An arginine on a loop of the target, a cell surface protein from Methanohalophilus, lay where all three heavy-chain CDRs of the starting antibody Fv met. The structures described here were predicted, and every verdict on binding was computed from their interfaces rather than measured.

Target sequence: MADTLTVDGSQGADYRSMQQAVNNATSGDTILVYPGNYTESVYINKKLTIISKSGNPADTIVNAAIISDRHHIETDDVFNVNADGVVISGFTSFFHSKSH

Starting Fv: VH: EVQLVQSGAEVKKPGSSVKVSCKASGGTFRDYAYSWVRQAPGQGLEWMGGIILLINMINYAQKFQGRVTITADESTSTAYMELSSLRSEDTAVYYCARESDNTRYPLDSWGQGTLVTVSS VL: NFMLTQPHSVSESPGKTVTISCTRSSGSISDHNVNWYQQRPGSAPTTVIYRNTNRPSGVPDRFSGSIDSSSNSASLTISGLKTEDEADYYCQSAGADTKEAVFGGGTKLTVL

Binder residues carry H: or L: for the heavy or light chain, target residues have no prefix, and numbering is sequential along each chain. The arginine, R16, ended a loop running from D8. Each candidate was made from the best design so far, called the template, and compared with it.

The short version for H:R104F was likely better binding. In CDR-H3, the binder's arginine had lain against Y15 and hydrogen-bonded to it. Phenylalanine gave up that bond but kept the packing, reached Q20 and made a backbone hydrogen bond to R16. Elsewhere, H:L54 met S17 and L:R51 bonded to the D14 backbone, while H:E99 lost its packing against R16. A neutral ring may have suited this patch better than another positive charge near R16. This candidate became the template.

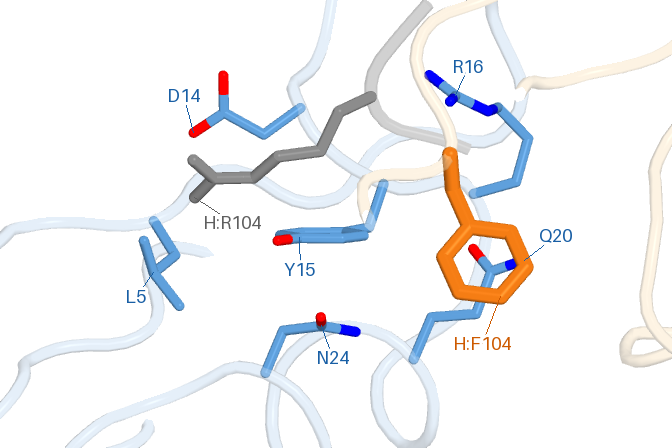
H:R104F is shown near Y15, R16 and Q20, with the old side chain gray, the new one orange and target residues blue. The close-ups each come from a single predicted structure, whose polar contacts are dashed; the text follows the consensus of the predictions, so the two can differ.

L:H32Y was expected to lower affinity for the target sharply. The CDR-L1 histidine had rested against Y34, and with tyrosine the Fv could not be placed reliably. The larger rigid ring perhaps lacked room there. The template kept histidine.

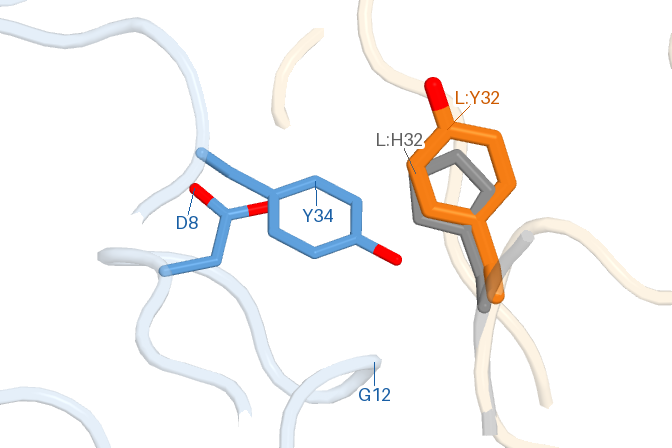
L:H32Y is overlaid on the template pose beside D8, G12 and Y34.

With H:L54I/L:N33T introduced, the prediction was much looser binding. H:L54 in CDR-H2 had touched S17 and Q20. L:N33 in CDR-L1 had fitted against G12 and A13, paired its backbone with that of G12 and hydrogen-bonded to D14. No dependable complex emerged. Both replacements branched close to the backbone, and threonine may have been too short to reach D14, but neither could be blamed alone. Both were dropped.

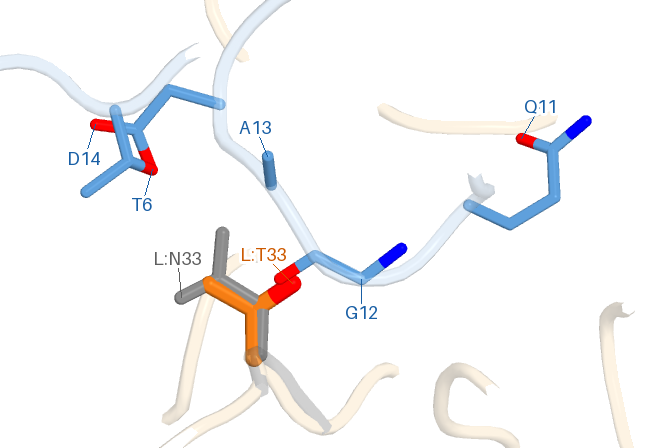
L:N33T is overlaid on the template pose near G12, A13 and D14.

The computed effect of H:P106A was strongly unfavorable for binding. This CDR-H3 proline had sat against Q11, and the alanine candidate had no convincing docked arrangement. Removing the ring plausibly cost both contact surface and a restraint on the loop's shape. Proline stayed.

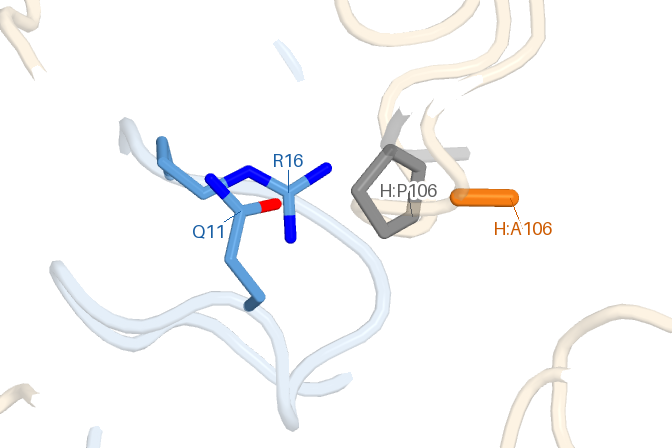
H:P106A appears on the template pose with Q11 and R16.

The L:G95E change seemed to help predicted binding. Glycine in CDR-L3 had made no consistent contact, and glutamate only grazed S10, so direct contacts explained little. L:Q92 gained a hydrogen bond to the Q11 backbone, while H:S35 lost its bond to Q11. Replacing a flexible glycine may have steadied the loop. The replacement joined the template.

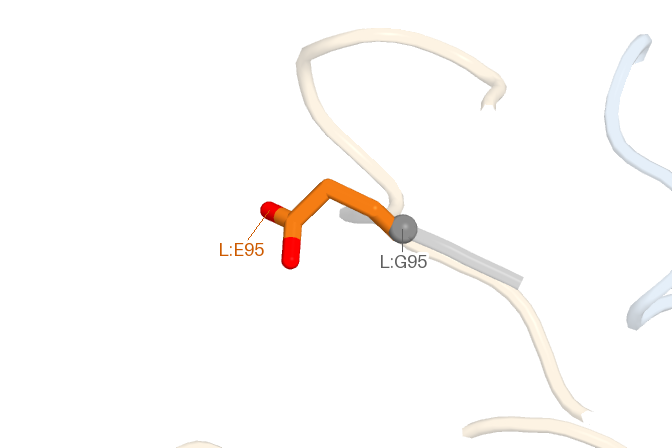
L:G95E is shown with no target residue near enough to draw.

For H:A33P, the short version was likely much worse binding. The CDR-H1 alanine had no persistent contact in this template, and proline merely brushed R16. H:S35 and H:L107 picked up contacts with Q11, as did L:H32 with G12. However, the backbone hydrogen bonds from H:D31 to Q20 and from H:F104 to R16 disappeared, along with the contact between H:L54 and S17. Proline's constrained backbone may have shifted the heavy-chain loops, and alanine was retained.

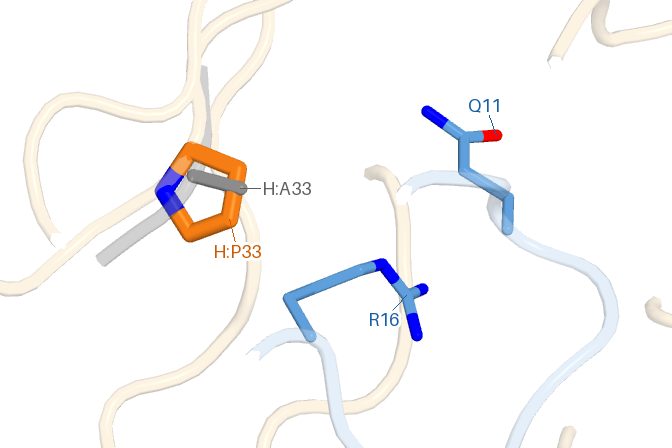
H:A33P is shown with Q11 and R16.

H:S35K/L:R51K was expected to reduce affinity greatly. H:S35 in CDR-H1 had scarcely reached Q11, whereas L:R51 in CDR-L2 had held D14 through a salt bridge, packing and a hydrogen bond to its backbone. The candidate's position on the target was uncertain. Lysine preserved the charge at L:51 but perhaps not arginine's bonding geometry, and at H:35 it may have been too long. The two effects were not separated, and the template stood.

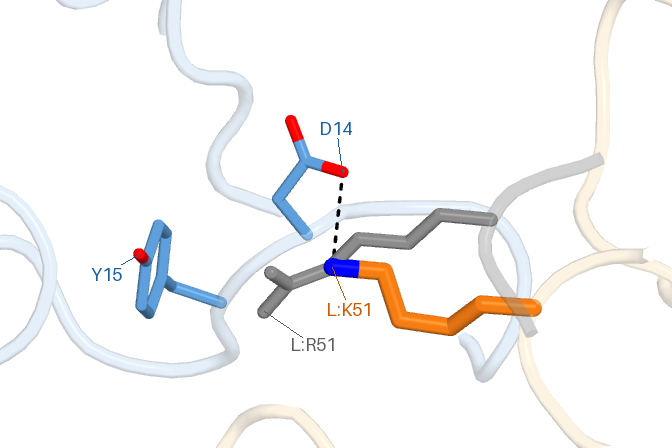
L:R51K is shown beside D14 and Y15.

Introducing H:E99K gave far looser modelled binding. The CDR-H3 glutamate had formed a salt bridge with R16, and no trustworthy complex was obtained with lysine. Reversing the charge probably turned attraction into repulsion, so the template kept its glutamate.

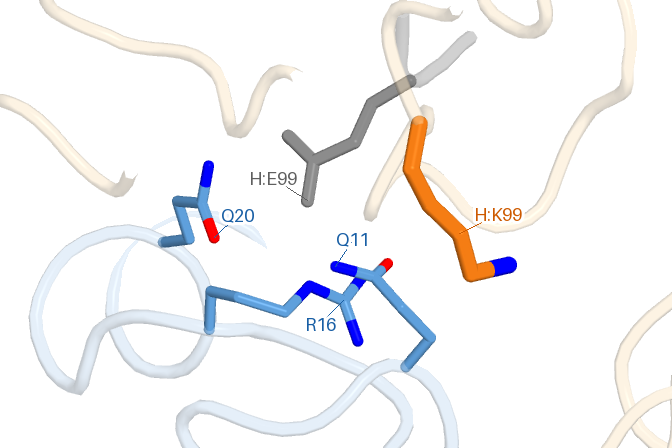
H:E99K is overlaid on the template pose among Q11, R16 and Q20.

The predicted effect of H:I52T/L:A101N was highly unfavorable for binding. H:I52 in CDR-H2 had nestled against G9 and R16, and L:A101 in CDR-L3 against Q11. The candidate found no clear binding orientation. Each replacement put a polar group at a nonpolar packing position, and either could have been responsible. Neither was kept.

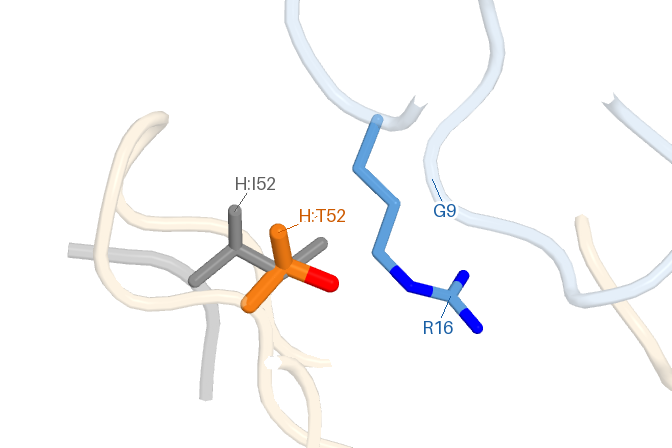
H:I52T is shown next to G9 and R16.

The H:D31W/H:E99M change seemed to hurt badly in the prediction. H:D31 in CDR-H1 had bonded to Q20 through its backbone, and H:E99 had paired with R16. The new complex was too uncertain for its contacts to be read. Methionine could not supply the salt bridge, a loss shared with H:E99K, although the bulky tryptophan may also have contributed. The template was unchanged.

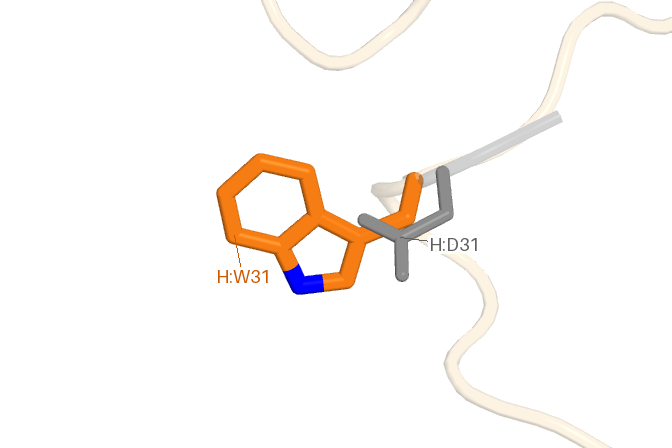
H:D31W appears on the template pose, with no target residue close enough to draw.

In short, H:I52K likely meant much worse binding. Isoleucine had covered G9 and R16, and with lysine the Fv had no reliable placement. A positive charge beside R16 and the loss of a compact hydrophobic surface were both plausible causes. Isoleucine stayed.

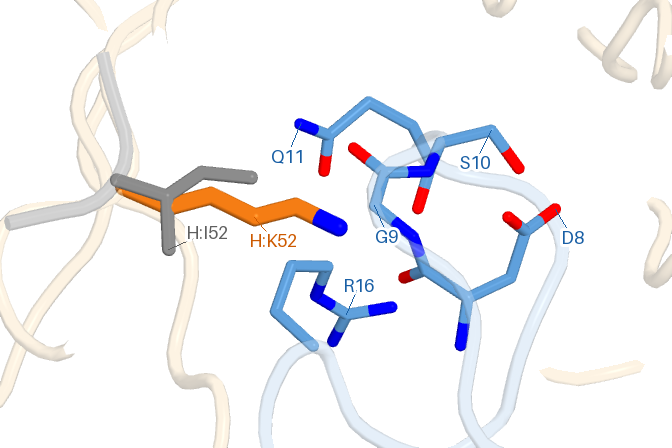
H:I52K is overlaid on the template pose near G9, S10, Q11 and R16.

H:Y105K/L:H32L was expected to raise affinity for the target. At H:105 in CDR-H3, tyrosine and lysine alike only skimmed R16. At L:32, leucine kept histidine's contact with Y34 and extended it to G12 and A13. Its neighbors gained hydrogen bonds, L:D31 to Y34 and L:N33 to the G12 backbone, and H:L107 settled against Q11. Lost were the bonds from H:D31 to Q20 and H:N59 to G9, and the contact of H:L54 with S17. Leucine may have fitted a space that tyrosine could not, though neither replacement was tested alone. Both entered the template.

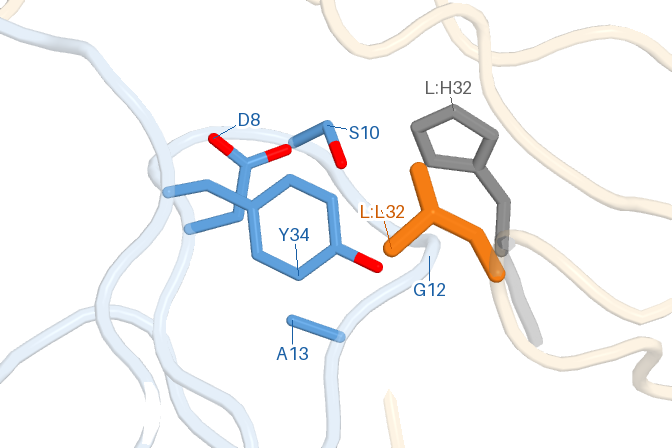
L:H32L is shown with G12, A13 and Y34.

When H:I52D/L:Q92R was introduced, predicted binding became much looser. Aspartate stayed against R16 and formed a salt bridge with it, but no longer touched G9. In CDR-L3, arginine kept glutamine's hydrogen bond to the Q11 backbone and added another to Q11. H:D31, H:A33 and H:L54 also gained contacts with R16, yet H:I55 lost its hold on Y38, T39 and E40. The new interactions apparently did not compensate for releasing that strand, whichever replacement caused the shift. Neither was carried forward.

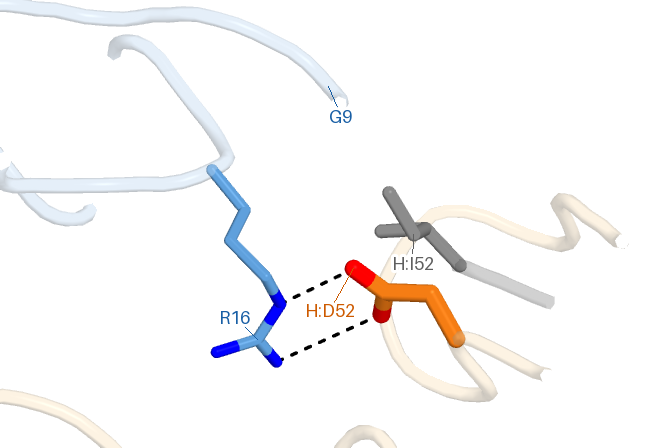
H:I52D is shown beside G9 and R16.

The modelled effect of L:Q92Y was very unfavorable for binding. Glutamine had hydrogen-bonded to the Q11 backbone, and tyrosine yielded no well-defined complex. Its ring may have crowded the target loop while failing to reproduce that bond. Glutamine remained.

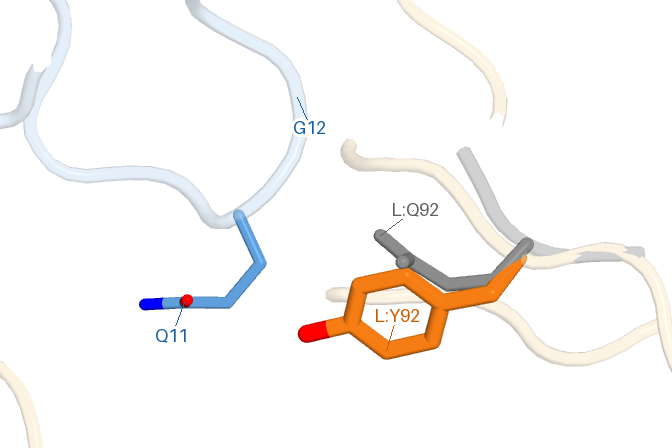
L:Q92Y appears on the template pose with Q11 and G12.

The H:I55Q/L:K99L change seemed to hurt predicted binding severely. H:I55 in CDR-H2 had lain across S17, Y38 and E40, with its backbone bonded to that of T39. L:K99 in CDR-L3 had run along D8 and S10, forming a salt bridge with D8 and a hydrogen bond to the P35 backbone. No credible bound arrangement resulted. Leucine lacked the charged tip, and glutamine probably packed less well, but their shares of the loss were unknown. Both were rejected.

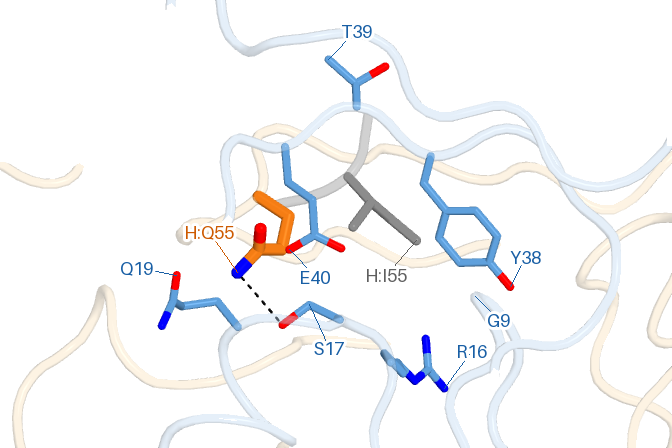
H:I55Q is shown near S17, Y38, T39 and E40.

The best design overall carried H:R104F/H:Y105K/L:H32L/L:G95E. It was predicted to bind far better than the starting Fv, and its interface was modelled with confidence.

Its sequence: VH: EVQLVQSGAEVKKPGSSVKVSCKASGGTFRDYAYSWVRQAPGQGLEWMGGIILLINMINYAQKFQGRVTITADESTSTAYMELSSLRSEDTAVYYCARESDNTFKPLDSWGQGTLVTVSS VL: NFMLTQPHSVSESPGKTVTISCTRSSGSISDLNVNWYQQRPGSAPTTVIYRNTNRPSGVPDRFSGSIDSSSNSASLTISGLKTEDEADYYCQSAEADTKEAVFGGGTKLTVL

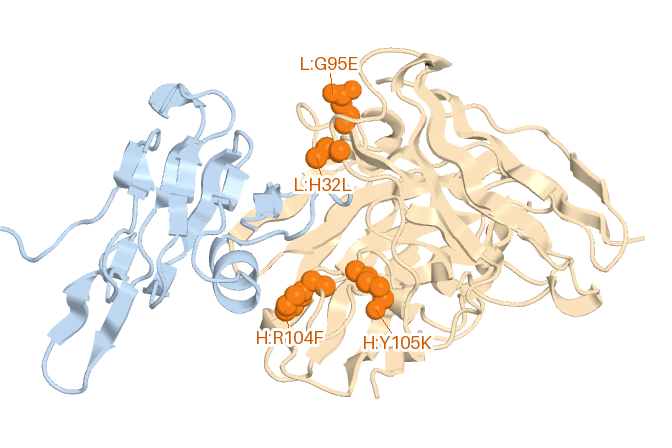
The whole final complex is shown with the target pale blue, the binder pale orange and the side chains that differ from the start as orange spheres.

Around R16, the predictions favored an acid at H:99, a branched hydrophobic side chain at H:52 and a neutral aromatic ring at H:104 spanning Y15 and Q20. The preferred design also kept isoleucine at H:55 against the Y38–E40 strand. At Q11, proline at H:106 and glutamine at L:92 each outperformed a single replacement, and a small alanine at L:101 completed the packing.

Elsewhere on the light chain, the favored arrangement placed leucine at L:32 against G12, A13 and Y34, asparagine at L:33 and arginine at L:51 toward D14, and lysine at L:99 toward D8. These preferences, like those at H:55, H:105 and L:101, rested on paired replacements and were less certain. Glutamate was preferred to glycine at L:95 despite little direct contact. The predictions argued against positive charge at H:52 or H:99, tyrosine at L:32 or L:92, proline at H:33, and extra contacts with R16 gained at the expense of the strand.